User: What chemical problem does this site on a nucleotidyltransferase family protein pose for a minibinder?

Model: The site combines an exposed strand edge, whose backbone needs hydrogen-bond partners, with greasy leucines, valines and prolines bordered by charges. A binder has to cover the nonpolar surface without leaving polar groups buried and unpaired. The structures and outcomes here are computed, so they are plausible but untested by experiment.

User: Here are the sequences.

Target: MSHVPPALFVALTELVPELHVHCAEPWCLIGSAGALLLGADVGVADVDVLVSRADADVLMTRWADRRDASHAPADGDRFRSHFARFRFPGLPVEVMGGLELDAGEGWQPVSPGKLVLVGLQGLAVPVPALDEQIRIFESFGRDKDRARAAALRKLRQPPSVLPIVSSS

Starting binder: MEDLYFKKLFAEMKKYFKVRPEYTRGDGKDGGNIIFILEDDNDDDNFWENYRKVSEPLRKIYEEERKKR

Predicted starting complex, target first:
Amino acid sequence: MSHVPPALFVALTELVPELHVHCAEPWCLIGSAGALLLGADVGVADVDVLVSRADADVLMTRWADRRDASHAPADGDRFRSHFARFRFPGLPVEVMGGLELDAGEGWQPVSPGKLVLVGLQGLAVPVPALDEQIRIFESFGRDKDRARAAALRKLRQPPSVLPIVSSS
Amino acid sequence: MEDLYFKKLFAEMKKYFKVRPEYTRGDGKDGGNIIFILEDDNDDDNFWENYRKVSEPLRKIYEEERKKR
Repeated sequence: MSHVPPALFVALTELVPELHVHCAEPWCLIGSAGALLLGADVGVADVDVLVSRADADVLMTRWADRRDASHAPADGDRFRSHFARFRFPGLPVEVMGGLELDAGEGWQPVSPGKLVLVGLQGLAVPVPALDEQIRIFESFGRDKDRARAAALRKLRQPPSVLPIVSSS
Repeated sequence: MEDLYFKKLFAEMKKYFKVRPEYTRGDGKDGGNIIFILEDDNDDDNFWENYRKVSEPLRKIYEEERKKR
């Protein structure tokens, strides 16, 4: 995907300022939206937001009127968080407070080591850095996660062409 | 860009990171996003300490913009 789909842009325009203003701790977009914003060729059906547990509680209070209480998270035997799904224009938003993964050795936090900021028409959108997104998707290990990791790996581009031999 | 928001953002990021802009697509027709890579000149593991310092000015910028409707 060479550009942001309109539905995603509409959602981010309303979502991102709220997150910057109301989250006390760092946050970021993960999942397919995080990958797409780095240029991966992936589809996006919702926006996944990684926040602290405390910030999730703040957002649940602030966005109570948006809450989609009929939706439950998938894969609860492998993922847990303080979770809520919210109606936003364009795409639904899923907030995951204190997200953890159990890949067979007990619950471990899902935590990117670095973020980058994607600039999008007046929005500064934090997402995990490319290699961190790949690492996270591969740790999730589902078929869709492997596909998203593969799409991100294509963005690494081959090493610079031959004249890079002056490797400093 | 003439966006004062990005000028303020860039100035704050540069206090704590070596900022390297990249585009998601460079073929000229795709209109890709700009990505601000936040590099640590000192090669230490203080990314989050430094990032928290950037996020507070970001919050203020967004608070100011919201007041304008």

How do they fit together?

Model: The binder's second strand pairs with the target's edge, I34 with target G119 and F36 with target L117. Its first helix lies near target G122, and its second runs from target L115 and P26 to H20. This design is the first parent, the best so far, against which variants are compared.

User: What does N33Y+L58E do?

Model: Predicted affinity is lower. On the second strand, N33 hydrogen-bonds to the backbone of target L37. Tyrosine gives that up to lie against target V4, F9, L120 and Q121, and the binder moves. E58 adds a charge to the second helix but little contact. Either edit could be responsible.

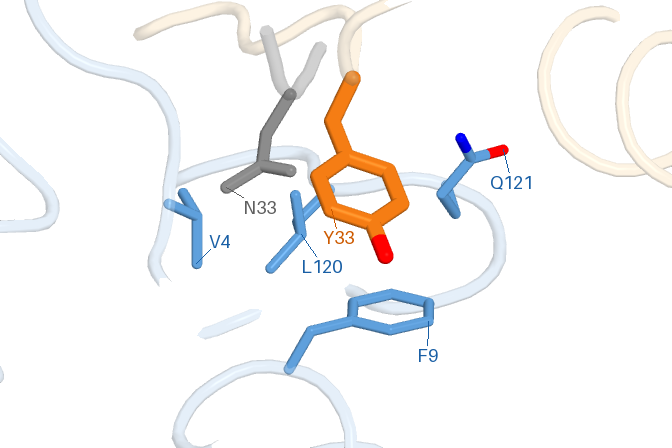
N33Y with target V4, F9, L120 and Q121, showing the old side chain in gray, the new in orange and the target in blue. These views use one predicted model apiece and draw its polar contacts as dashes; the description keeps to bonds found in a majority of the models.

User: And I34F+L58P+R59Q?

Model: This variant is predicted to bind more weakly. F34 loses the strand pairing with target G119, Q59 trades target V21 for P17, and the binder repositions. Proline, lacking a backbone NH, may also disrupt the second helix.

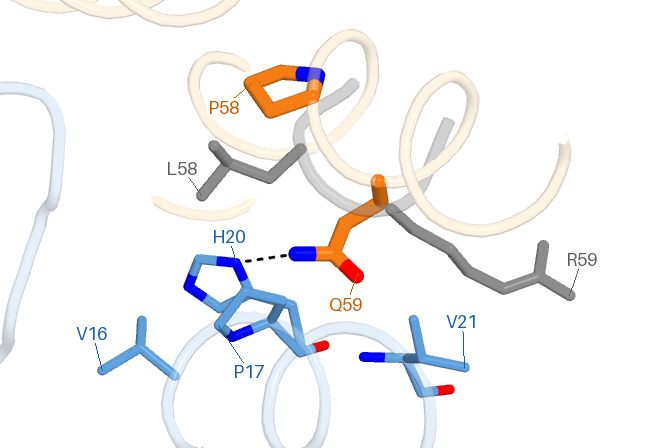
R59Q and L58P with target V16, P17, H20 and V21.

User: What about T24S+Y51D+L58F?

Model: Predicted affinity falls. The binder sits differently, and its first strand loses the contact of T24 with target L38 and G39. The Y51 ring covers target P26 and L115, whereas aspartate hydrogen-bonds to target H20, probably a poor exchange for nonpolar burial. F58 finds no lasting partner.

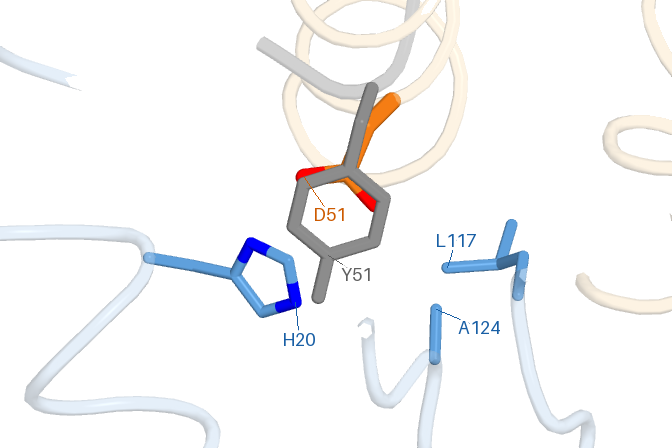
Y51D with target H20, L117 and A124.

User: How does N33L+R52A fare?

Model: It is predicted to bind much more weakly. Leucine cannot make the side-chain hydrogen bond to target L37, and alanine removes the second helix's salt bridge to target E25 and a contact with P26. The binder slides and unpairs from target G119. The two polar links plausibly help position it.

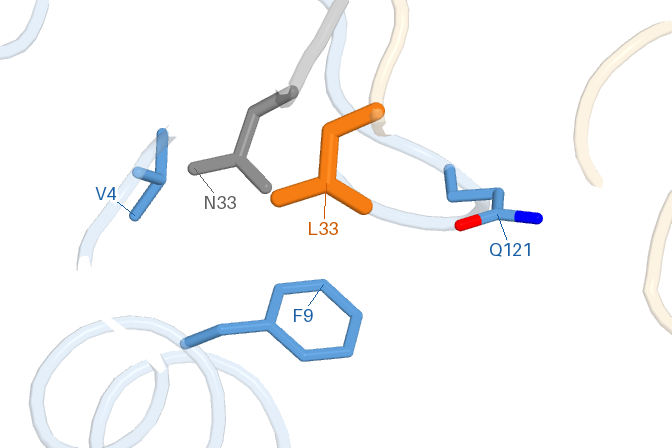
N33L with target V4, F9 and Q121.

User: What happens with R25P+G31D+R59K?

Model: Predicted affinity is lower. In the binder's loop, P25 drops the hydrogen bond to the backbone of target G39, and D31 makes no lasting contact. K59 keeps target V21 but not H20. Binder F36 now pairs with target G119, suggesting that the strand has slipped.

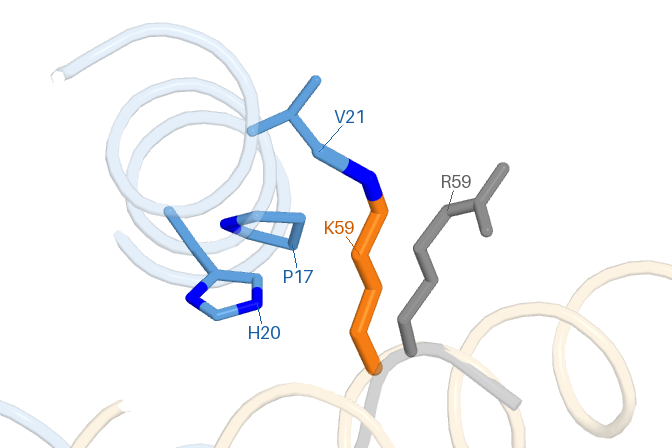
R59K with target P17, H20 and V21.

User: And N33R+S55Q?

Model: Predicted affinity is higher, and this becomes the parent. R33 keeps the bond to target L37 and adds others to the backbones of S2 and L36, while its long stem lies along target V4, V118 and L120. Arginine seems to suit carbonyls amid greasy side chains. On the second helix, Q55 reaches the backbone of target E25, where serine has no steady partner, so both edits may contribute.

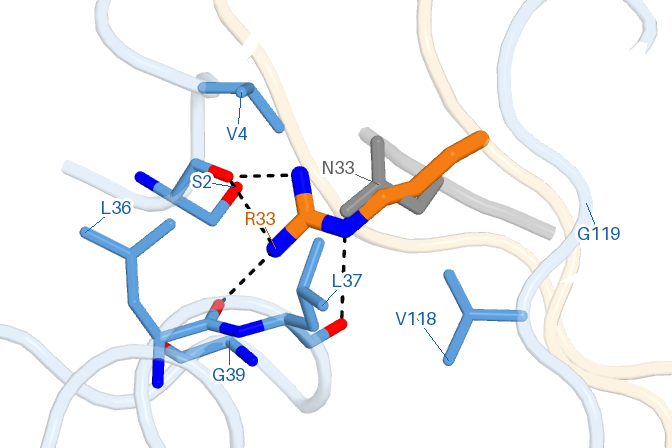
N33R with target S2, V4, L36, L37 and V118.

User: What does R25K+Y51E give?

Model: Weaker predicted binding. Residue 25 only grazes the target either way. E51, like the earlier aspartate, leaves target P26 and L115 for a hydrogen bond to H20, and the binder moves. That patch appears to prefer a ring to an acid.

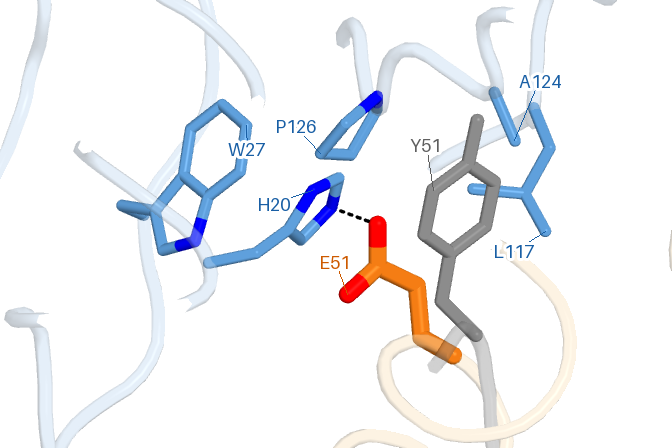
Y51E with target H20, W27, L117, A124 and P126.

User: How about R33L+Q55T?

Model: The variant is predicted to bind more weakly. Both side chains lose their hydrogen bonds to the target backbone, with L33 turning toward target F9 and Q121 and T55 toward H20. Again, leucine at 33 accompanies a displaced binder and lost pairing with target G119.

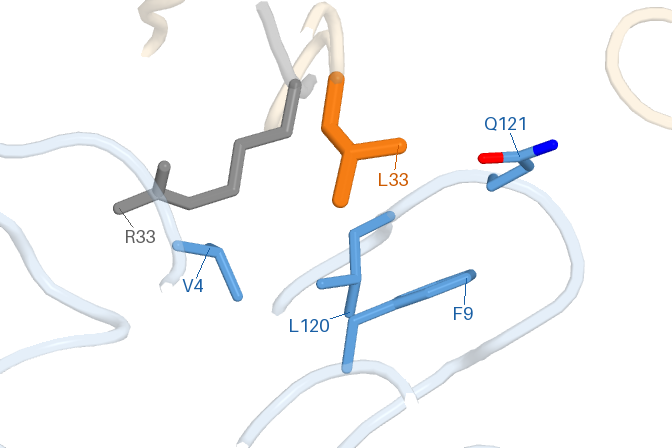
R33L with target V4, F9, L120 and Q121.

User: And T24L+F47W?

Model: This pair is predicted to bind more tightly and is carried into the parent. L24 restores a contact with target G39 that threonine no longer makes. On the second helix, W47 rests against target K114 and L115 as phenylalanine does, perhaps burying more with its larger ring.

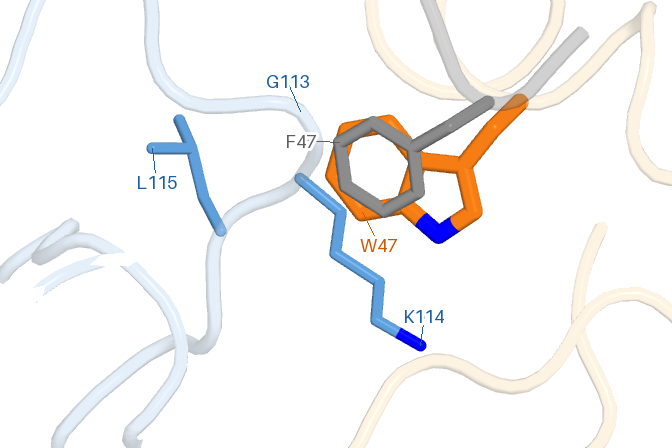
F47W with target G113, K114 and L115.

User: What comes of I34V+F36L?

Model: Predicted affinity is about the same, so the parent stays. Both residues keep their pairing and contacts with target G119 and L117. These hydrogen bonds use the main chain, which probably explains why smaller nonpolar side chains suffice.

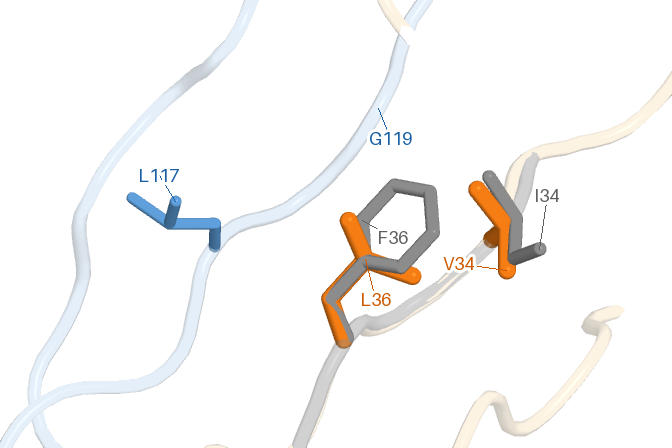
I34V and F36L with target L117 and G119.

User: What about L9N+R59V?

Model: Predicted affinity is far lower. In this parent, R59 lies against target H20 and V21 and hydrogen-bonds to the backbones of V21 and C23. Valine touches target P17 and H20 but cannot make those bonds. On the first helix, N9 loses a light contact with target L117 and A124 and might also unsettle the binder's own packing. The binder is displaced.

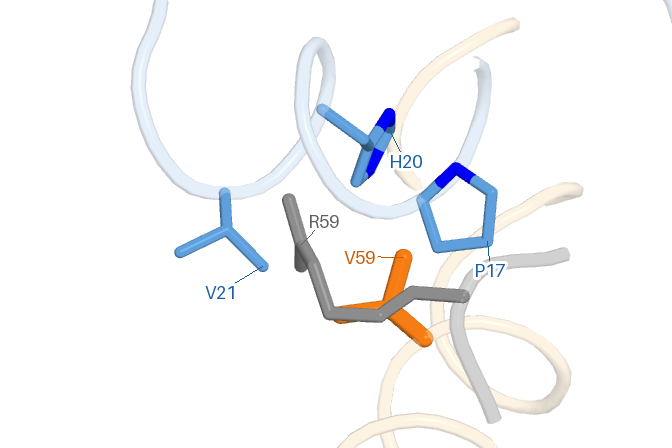
R59V with target P17, H20 and V21.

User: And I34V+R59K+E63L?

Model: Predicted affinity is essentially unchanged, and the parent is kept. V34 preserves the strand pairing, while K59 and L63 on the second helix both touch target V21. Lysine lacks the arginine's hydrogen bonds, so these look dispensable here, unless another edit compensates.

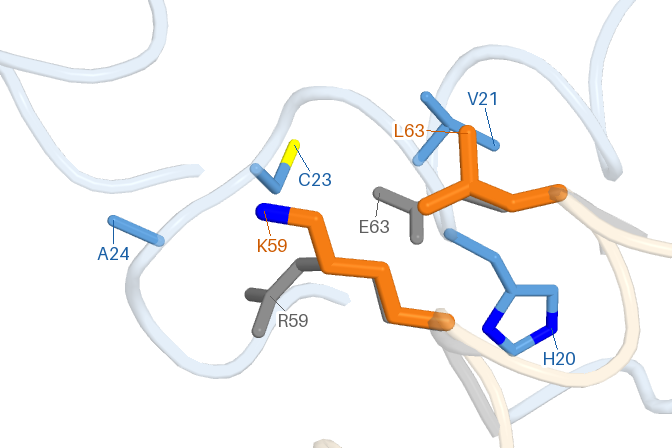
R59K and E63L with target H20, V21, C23 and A24.

User: How does F36M+W47Y+Q55K do?

Model: It is predicted to bind more weakly. M36 retains the pairing with target L117, and K55 moves its backbone hydrogen bond from target E25 to C23. Y47 keeps target K114 but loses L115, a possible cause, although no variant isolates it.

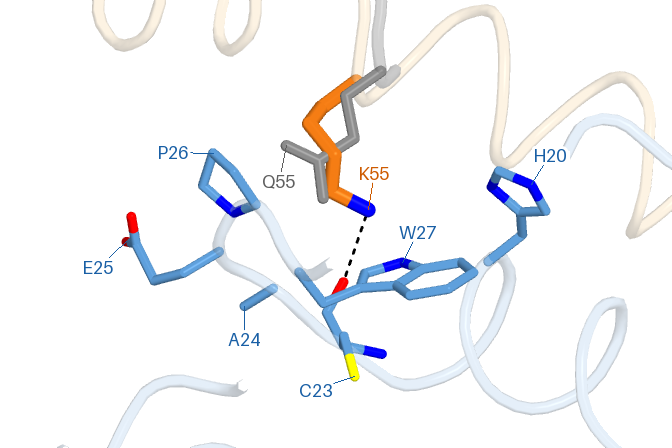
Q55K with target H20, C23, E25 and P26.

User: What about R25V+R33M+W48V?

Model: Predicted affinity drops. V25 gives up only a glancing contact. M33 keeps much of the nonpolar contact but no hydrogen bonds to target L36 and L37. On the second helix, W48 spans target P26, K114 and L115 and bonds to the backbone of G113, whereas valine merely brushes P26. Either larger loss could matter.

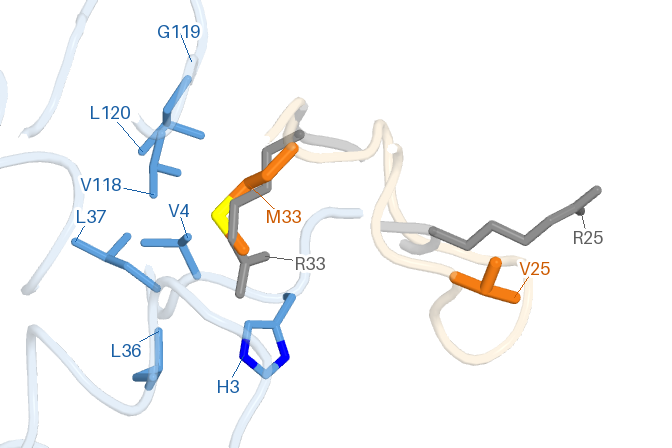
R33M and R25V with target H3, V4, L36, L37 and V118.

User: And Y5F+L58I+Y62H?

Model: Predicted affinity is higher, making this the parent. On the first helix, F5 touches target L123 as well as G122. On the second, I58 makes only light contacts, while H62 nestles among target V16, P17, H20, L123 and A124, keeping the backbone bond to A124 but not G122. The smaller rings may fit more closely, offsetting the lost salt bridge between binder R66 and target E18.

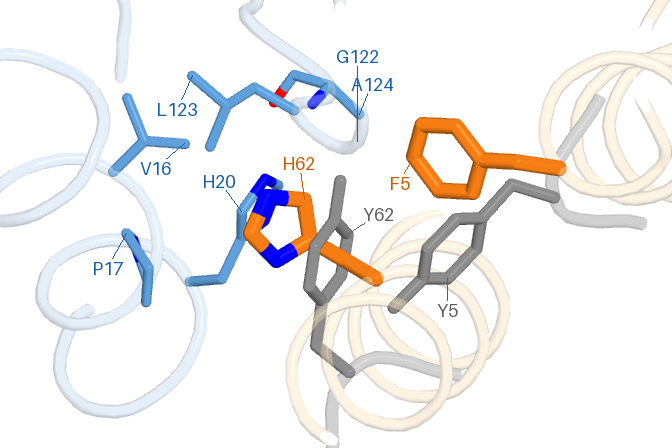
Y62H and Y5F with target V16, P17, H20, G122, L123 and A124.

User: What does G31A+I37V+E65K do?

Model: Predicted binding is weaker. Loop residue 31 still grazes target Q121, strand residue 37 grazes V116, and helix residue 65 touches G122. Elsewhere, binder D27 loses target H3 and L9 loses target L117, while the R66 salt bridge returns. The edited residues' own contacts do not explain the result.

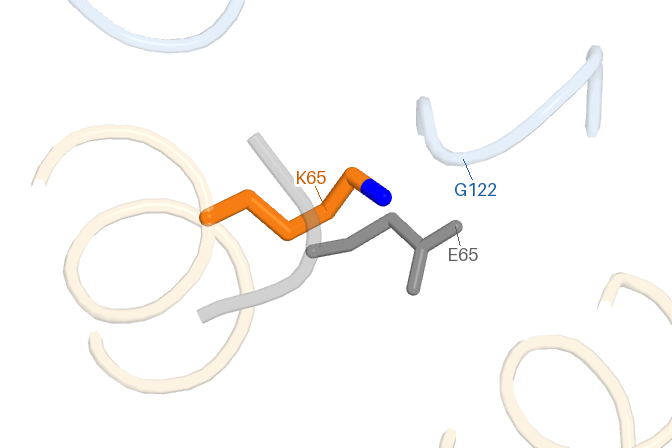
E65K with target G122.

User: Which design is best overall?

Model: The one carrying Y5F+T24L+N33R+F47W+S55Q+L58I+Y62H. Its predicted affinity is far higher than at the start, and its interface is modelled with confidence.

Final binder: MEDLFFKKLFAEMKKYFKVRPEYLRGDGKDGGRIIFILEDDNDDDNWWENYRKVQEPIRKIHEEERKKR

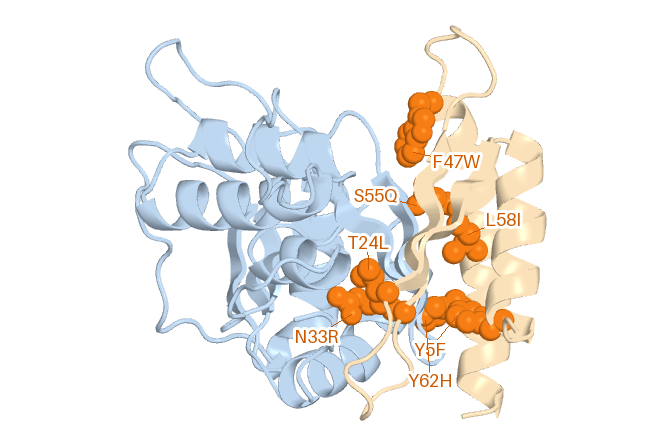
The final complex, with the target pale blue, the binder pale orange and side chains that differ from the start as orange spheres.

User: So what does this target want from a binder?

Model: The predictions favor a strand paired with target L117 and G119 through binder positions 34 and 36, where isoleucine or valine at 34 and phenylalanine or leucine at 36 serve. Beside it, they favor arginine at 33, offering a nonpolar stem and hydrogen bonds to the backbone of target L36 and L37.

On the second helix, they favor large aromatics at 47, 48 and 51 over target L115 and P26, arginine at 52 opposite target E25, glutamine at 55, a long basic residue at 59 near target H20, and histidine at 62 against target A124. Nonpolar residues at 5, 6, 9 and 13 cover the target's strand and adjoining turn.

Since the edits come in groups, individual preferences remain inferences. On that evidence, avoid replacing the hydrogen-bonding tip at 33 with a greasy or aromatic group, and avoid a bulky ring at 34, acids at 51, small side chains at 48, 52 or 59, and proline within the helix.